Refining a nanobody against ribosomal protein L7Ae/L30e/S12e/Gadd45

The starting design is a 124-residue nanobody with no settled position on its target, a Bacillota ribosomal protein of the L7Ae/L30e/S12e/Gadd45 family. All structures and binding outcomes here are computed predictions, not laboratory measurements.

Target sequence: MTQKAYDMLGLAQRAGKLISGEAAVEANLHKGKGKLVILANDASARTKNKFIQLAGLTGVQHIIAGDKMRFGISLGKSPRSVLCITDEGFARRIKELFSSNL

Starting nanobody: EVQLVESGGGLVQPGGSLRLSCAASGFTFSEYQMGWFRQAPGQEREFVALILWNGGRTDYSDSAKGRFTISRDNAKNTVYLQMNSLKPEDTGVYFCAADLSVTPEREPRYWVYWGQGTQVTVSS

This is the structural model for those sequences.
């Protein structure tokens, strides 16, 4: 995961377009407001499985990338296992950053 | 209802070729990573190939590299696997799968939708 991708997470957080943490992300997805789920590589298999399934049931794309500590640093928070982007513009930009490494 | 329907399997001699097709319905095909997995008797399902939702990246297992080519046609909601230089070790049931990951995902348990599979037998 590139520094540009981490910087984009910080921008989304400051814009109020990113939710972080398992409980908050789960609630947000149930409300139908999620646009992209991001899971840390070092999240537990149980956490990854839960949120991949929940994202899938709600039709939301996901990324497994980065790590919990770097997510926390980028957001100005403690380490985070799961993030959710709630804005389509930010979600599209983030997806492009991960697919443009091709 | 989501459906993934594989076709194109069959019996082929070693060194032969097959082209598998997977017709998808019930979801927005252009948002999904598509993949092929295979399972031989007594073995776990293993990754063969994947292609990202936008078609910009493909990934292959070591055994498939250089012999197999995955492609997709978003207008027809179809993913293909061209299999060349087939070996007896390629024998198994080939499954089409769909997943909402934006990056390559090789682990079967994270894939959301699965087809019923098509048999590929490589034997003299």
């Amino acid at each position: 995961m590139t520094q540009k991708a981490y910087d984009m997470l910080g921008l989304a957080q400051r814009a109020g377009k990113l939710i972080s943490g398992e409980a908050a992300v789960e609630a947000n997805l149930h409300k139908g407001k999620g646009k992209l789920v991001i899971l840390a590589n070092d999240a537990s298999a149980r956490t990854k499985n839960k949120f991949i399934q929940l994202a899938g049931l709600t039709g939301v794309q996901h990324i497994i990338a980065g790590d919990k500590m770097r997510f926390g640093i980028s957001l100005g928070k403690s380490p985070r296992s799961v993030l959710c982007i709630t804005d389509e513009g930010f979600a599209r930009r983030i997806k492009e950053l991960f697919s443009s490494n091709l | 209802e989501v459906q993934l329907v594989e076709s194109g399997g069959g019996l082929v001699q070693p060194g032969g070729s097959l082209r598998l097709s997977c017709a998808a319905s019930g979801f927005t095909f252009s948002e999904y990573q598509m993949g092929w997995f295979r399972q031989a008797p007594g073995q776990e399902r293993e990754f063969v190939a994947l292609i990202l939702w936008n078609g910009g990246r493909t990934d292959y297992s070591d055994s498939a590299k250089g012999r197999f080519t995955i492609s997709r046609d978003n207008a027809k909601n179809t993913v293909y696997l061209q299999m060349n230089s087939l070996k007896p070790e390629d024998t198994g049931v080939y499954f089409c799968a769909a997943d909402l990951s934006v990056t390559p995902e090789r682990e079967p348990r994270y894939w959301v939708y699965w087809g019923q599979g098509t048999q590929v037998t490589v034997s003299s």

Each step mutates the best design so far, called the template. Residues are numbered sequentially along each chain, not by an antibody scheme.

Step 1. With p.Val102Asn, the modelled complex seems more loosely bound. This CDR3 position trades a hydrophobic side chain for a polar amide, but neither version docks reliably enough for contacts to explain the loss.

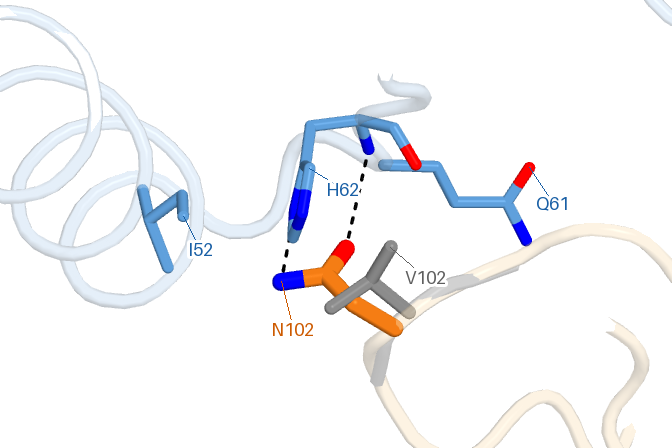
The p.Val102Asn site near target Ile52, Gln61 and His62, with the old binder laid onto the new pose, the old side chain gray, the new one orange and target residues blue. The close-ups each come from a single predicted structure, whose polar contacts are dashed; some don't hold up in repeat predictions, and the text doesn't count them.

Step 2. Next to the template, the p.Arg57Glu/p.Val102Gln variant is predicted to bind worse. It reverses a CDR2 charge and puts a longer amide in CDR3. Its placement stays uncertain, and the two effects cannot be separated.

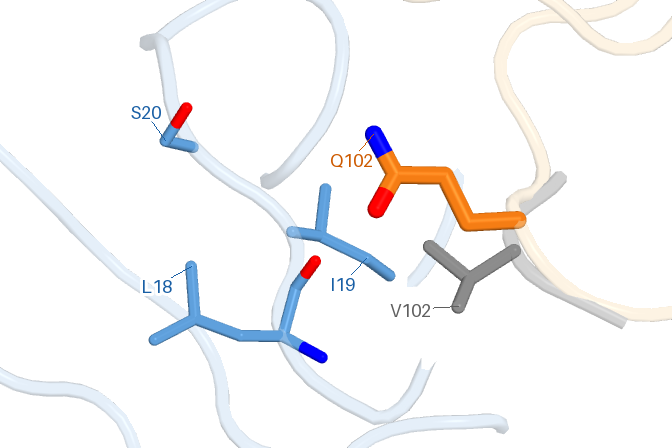
The p.Val102Gln site near target Leu18, Ile19 and Ser20, with the old binder laid onto the new pose.

Step 3. The p.Val102Glu variant loses predicted affinity. There are still no dependable contacts, but every polar replacement so far has fared worse, hinting that this position prefers a hydrophobic residue.

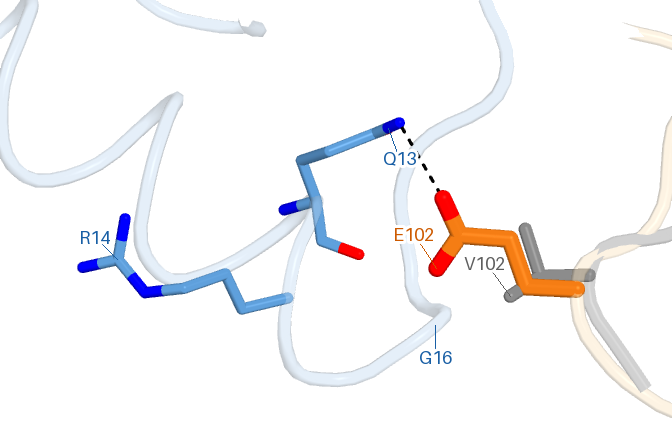
The p.Val102Glu site near target Gln13, Arg14 and Gly16, with the old binder laid onto the new pose.

Step 4. For p.Thr103Gly/p.Tyr110Phe, computed affinity is compromised. CDR3 gains a flexible glycine and loses two hydroxyl groups. Without a settled pose, the cause remains open.

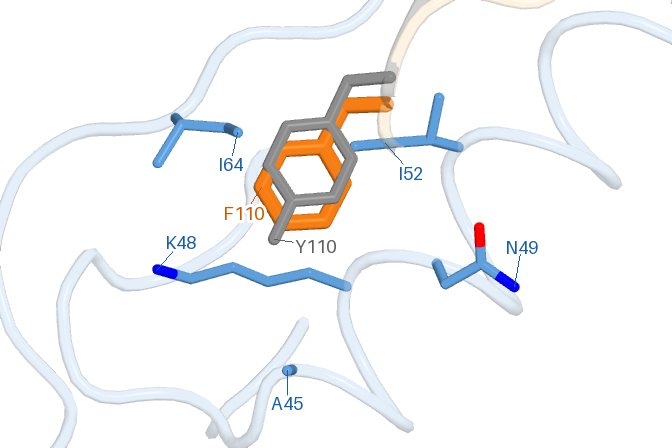
The p.Tyr110Phe site with target Ala45, Lys48, Asn49, Ile52 and Ile64.

Step 5. Per the model, p.Leu52Tyr/p.Tyr110Met probably impairs recognition of the target. CDR2 gains an aromatic ring and CDR3 loses one, again with no trustworthy contacts to interpret. The starting design remains the template.

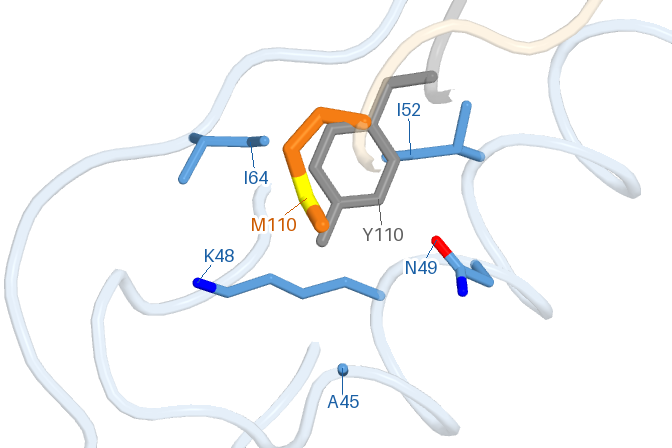
The p.Tyr110Met site with target Ala45, Lys48, Asn49, Ile52 and Ile64.

Step 6. The mutation p.Glu31Lys is predicted to make the nanobody a far tighter binder. A defined pose appears, in which Lys31 of CDR1 hydrogen-bonds to the backbone of target Gly59. It also rests against target Gln61 and hydrogen-bonds to it through its own backbone. Lysine can donate a hydrogen bond to a carbonyl oxygen, whereas glutamate would tend to repel one, which may explain the gain. This variant becomes the template.

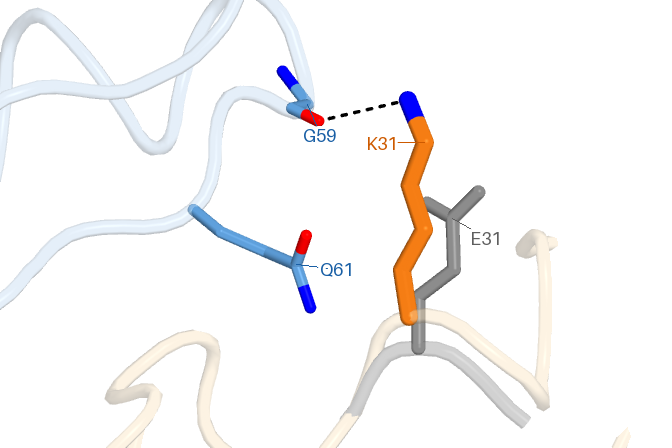
The p.Glu31Lys site with target Gly59 and Gln61.

Step 7. With p.Val102Trp, the modelled complex seems far more loosely bound. In the template, binder Val102 nestles among target Gln61, Ile63 and Lys95, while its backbone hydrogen-bonds to that of His62 on a target strand. With tryptophan the pose becomes uncertain, plausibly because the bulky ring keeps the backbones apart.

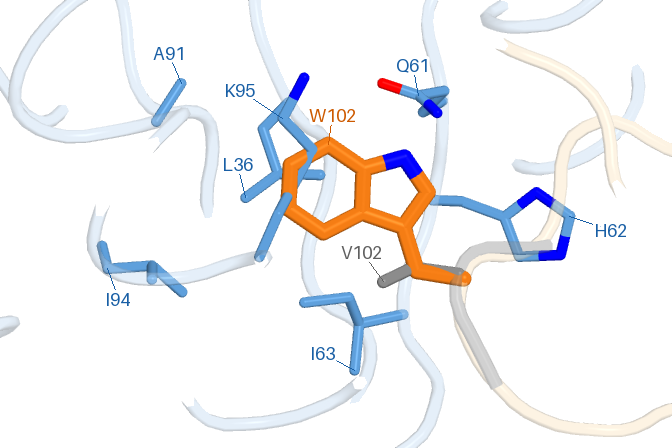
The p.Val102Trp variant laid onto the template's pose, with target Leu36, Gln61, His62, Ile63, Ala91, Ile94 and Lys95.

Step 8. Next to the template, p.Trp53Leu/p.Ser101His is expected to bind much worse. Beforehand, Trp53 in CDR2 leans on target Lys95 and Ser101 in CDR3 on target His62. Afterward, no reliable pose remains. Losing the large ring or crowding the strand with histidine could each be responsible.

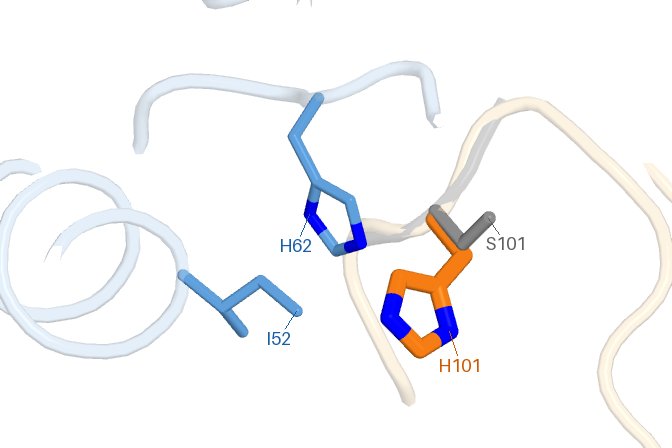
The p.Ser101His site, with the variant laid onto the template's pose beside target Ile52 and His62.

Step 9. The p.Lys31Glu/p.Val102Ile variant loses a great deal of predicted affinity. Its placement becomes uncertain, so neither the lysine's bonds to target Gly59 and Gln61 nor the valine's pairing with target His62 has a dependable counterpart. Undoing step 6 could account for this alone, so we learn little about isoleucine.

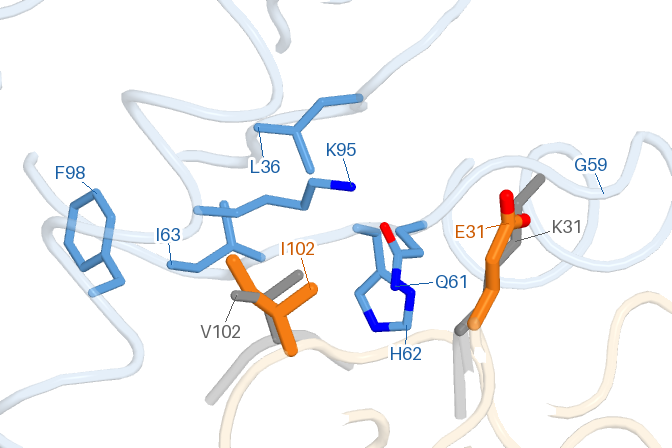
The p.Lys31Glu/p.Val102Ile sites with target Leu36, Gly59, Gln61, His62, Ile63, Lys95 and Phe98.

Step 10. For p.Leu52Thr, computed affinity is improved. Leu52 in CDR2 lies against Ser99 on a target helix, whereas threonine makes no consistent target contact. A lost contact does not explain a gain, though a smaller, more polar residue may let the loop settle more comfortably. The threonine is carried forward.

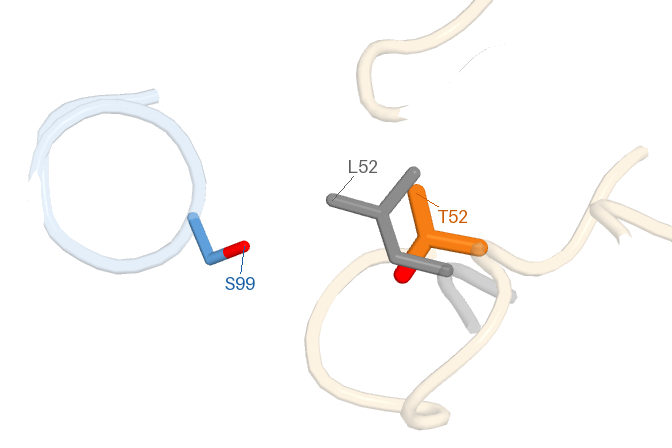
The p.Leu52Thr site with target Ser99.

Step 11. Per the model, p.Val102Gly probably impairs recognition severely. Glycine removes the side chain that fits among target Gln61, Ile63 and Lys95, and the defined pose is lost. Valine also favors an extended backbone, so it may supply both the size and the shape for pairing with target His62.

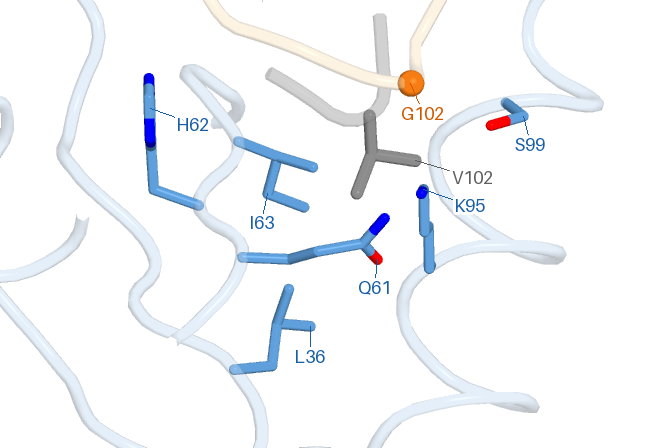
The p.Val102Gly site with target Leu36, Gln61, His62, Ile63, Lys95 and Ser99.

Step 12. The pair p.Trp53Thr/p.Leu100Met is predicted to make a far looser binder. In the template, Leu100 of CDR3 covers target Gly56, Gly59, Val60 and Gln61 and pairs backbones with target His62, while binder Trp53 now only grazes target Gln61, Lys95 and Ser99. The variant has no clear placement. Flexible methionine may fit less well, but either mutation could be the cause.

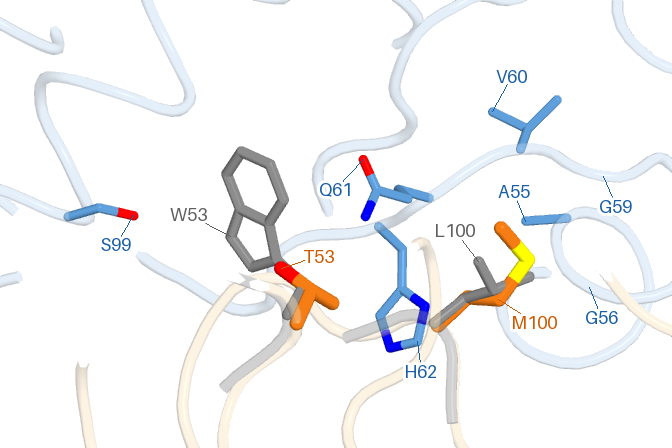
The p.Trp53Thr/p.Leu100Met sites with target Ala55, Gly56, Gly59, Val60, Gln61, His62 and Ser99.

Step 13. With p.Trp53Ser, the modelled complex seems much more loosely bound. The nanobody no longer docks reliably, which the tryptophan's faint contacts with target Gln61, Lys95 and Ser99 do not explain. Perhaps its ring supports the binder's own loops. Its removal might also account for steps 8 and 12.

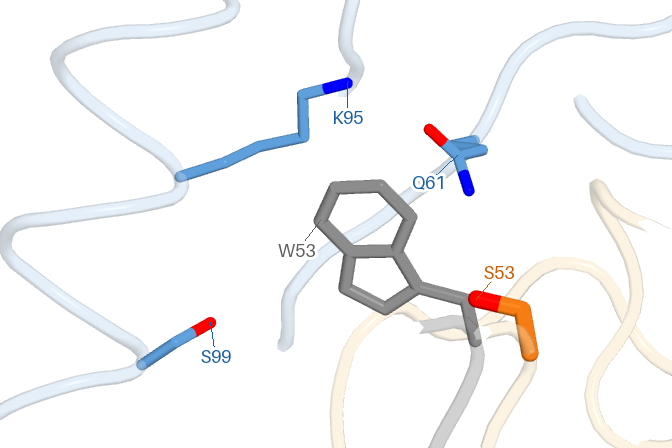
The p.Trp53Ser site with target Gln61, Lys95 and Ser99.

Step 14. Next to the template, p.Asp99Tyr is predicted to bind worse. Asp99 in CDR3 only brushes target His62, whereas tyrosine presses against it and forms a hydrogen bond. Binder Val102 also gains contact with that histidine, and binder Arg57 shifts from target Leu102 to Asn101 while bonding to the backbone of target Phe98. However, binder Leu100 loses its backbone hydrogen bond with target His62, suggesting that strand pairing outweighs the added contacts.

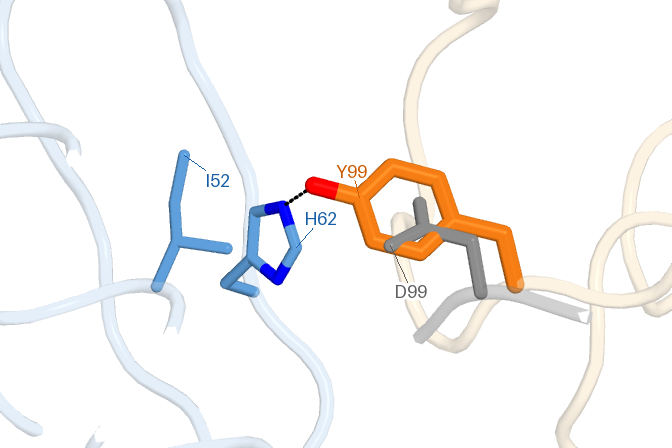
The p.Asp99Tyr site with target Ile52 and His62.

Step 15. The p.Val112Leu variant gains predicted affinity. Valine at this CDR3 position has no lasting target contact, but the longer leucine just reaches Ile52, Gln53 and Gly56 on a target helix. Binder Arg57 also moves from target Leu102 to Asn101. The extra hydrophobic reach plausibly helps, and the leucine joins the template.

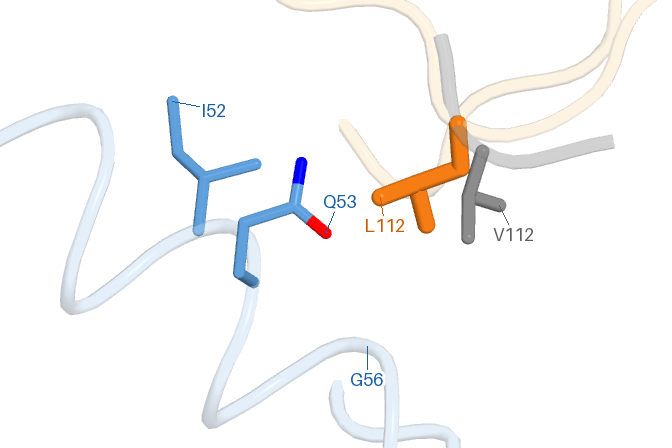
The p.Val112Leu site with target Ile52, Gln53 and Gly56.

Step 16. For p.Gly56Lys/p.Asp99Thr, computed affinity is greatly improved. In CDR2, Lys56 skims target Ser99, as glycine does, and also target Asn101. In CDR3, Thr99 keeps aspartate's light touch on target His62. Elsewhere, binder Tyr110 gains contact with target Ile64, and binder Leu112 settles against target Ile52. Binder Lys31 stops resting against target Gln61, and binder Trp53 loses a hydrogen bond to target Ser99. Better hydrophobic seating of CDR3 may explain the gain, but neither mutation can be credited alone. Both are kept.

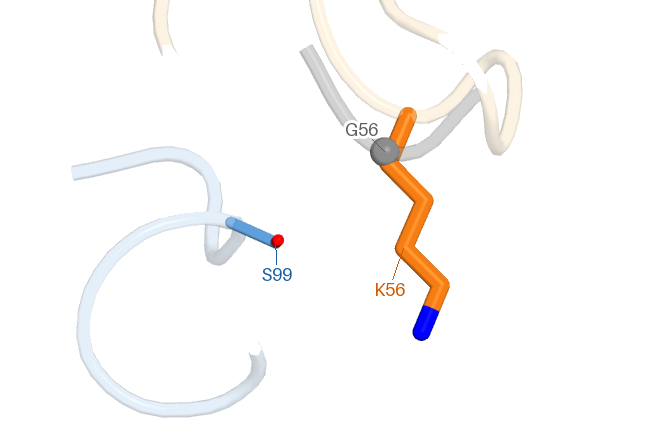
The p.Gly56Lys site with target Ser99.

The best design overall carries p.Glu31Lys/p.Leu52Thr/p.Gly56Lys/p.Asp99Thr/p.Val112Leu. It has a confidently modelled interface and is predicted to bind far better than the starting nanobody.

Final sequence: EVQLVESGGGLVQPGGSLRLSCAASGFTFSKYQMGWFRQAPGQEREFVALITWNGKRTDYSDSAKGRFTISRDNAKNTVYLQMNSLKPEDTGVYFCAATLSVTPEREPRYWLYWGQGTQVTVSS

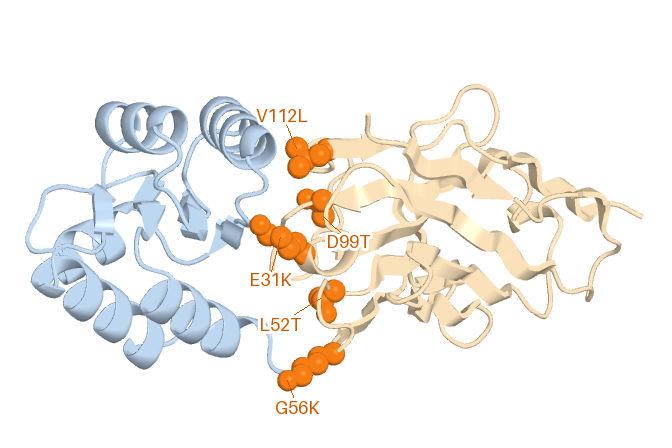
The whole final complex, with the target pale blue, the binder pale orange and side chains that differ from the start as orange spheres.

For this target, the predictions favor a CDR3 that pairs with the strand at target His62 through the backbones of binder Leu100 and Val102, with Ser101 between them. Hydrophobic contacts surround that pairing: binder Thr103 meets target Phe98, aromatic Tyr110 spans target Lys48, Asn49, Ile52 and Ile64, and a leucine at binder position 112 reaches target Ile52 and Gln53. CDR1 does better with lysine at 31, bonded to the backbone of target Gly59. In CDR2, where Arg57 meets target Asn101, the predictions favor a small threonine at 52 and a large tryptophan at 53. Binder Lys56 and Thr99 are supported only as a pair.

On the binder, the predictions argue against glutamate at 31, a small residue in place of Trp53, and polar, very bulky or absent side chains at 102. They also disfavor tyrosine at 99, whose extra contacts come with a loss of backbone pairing.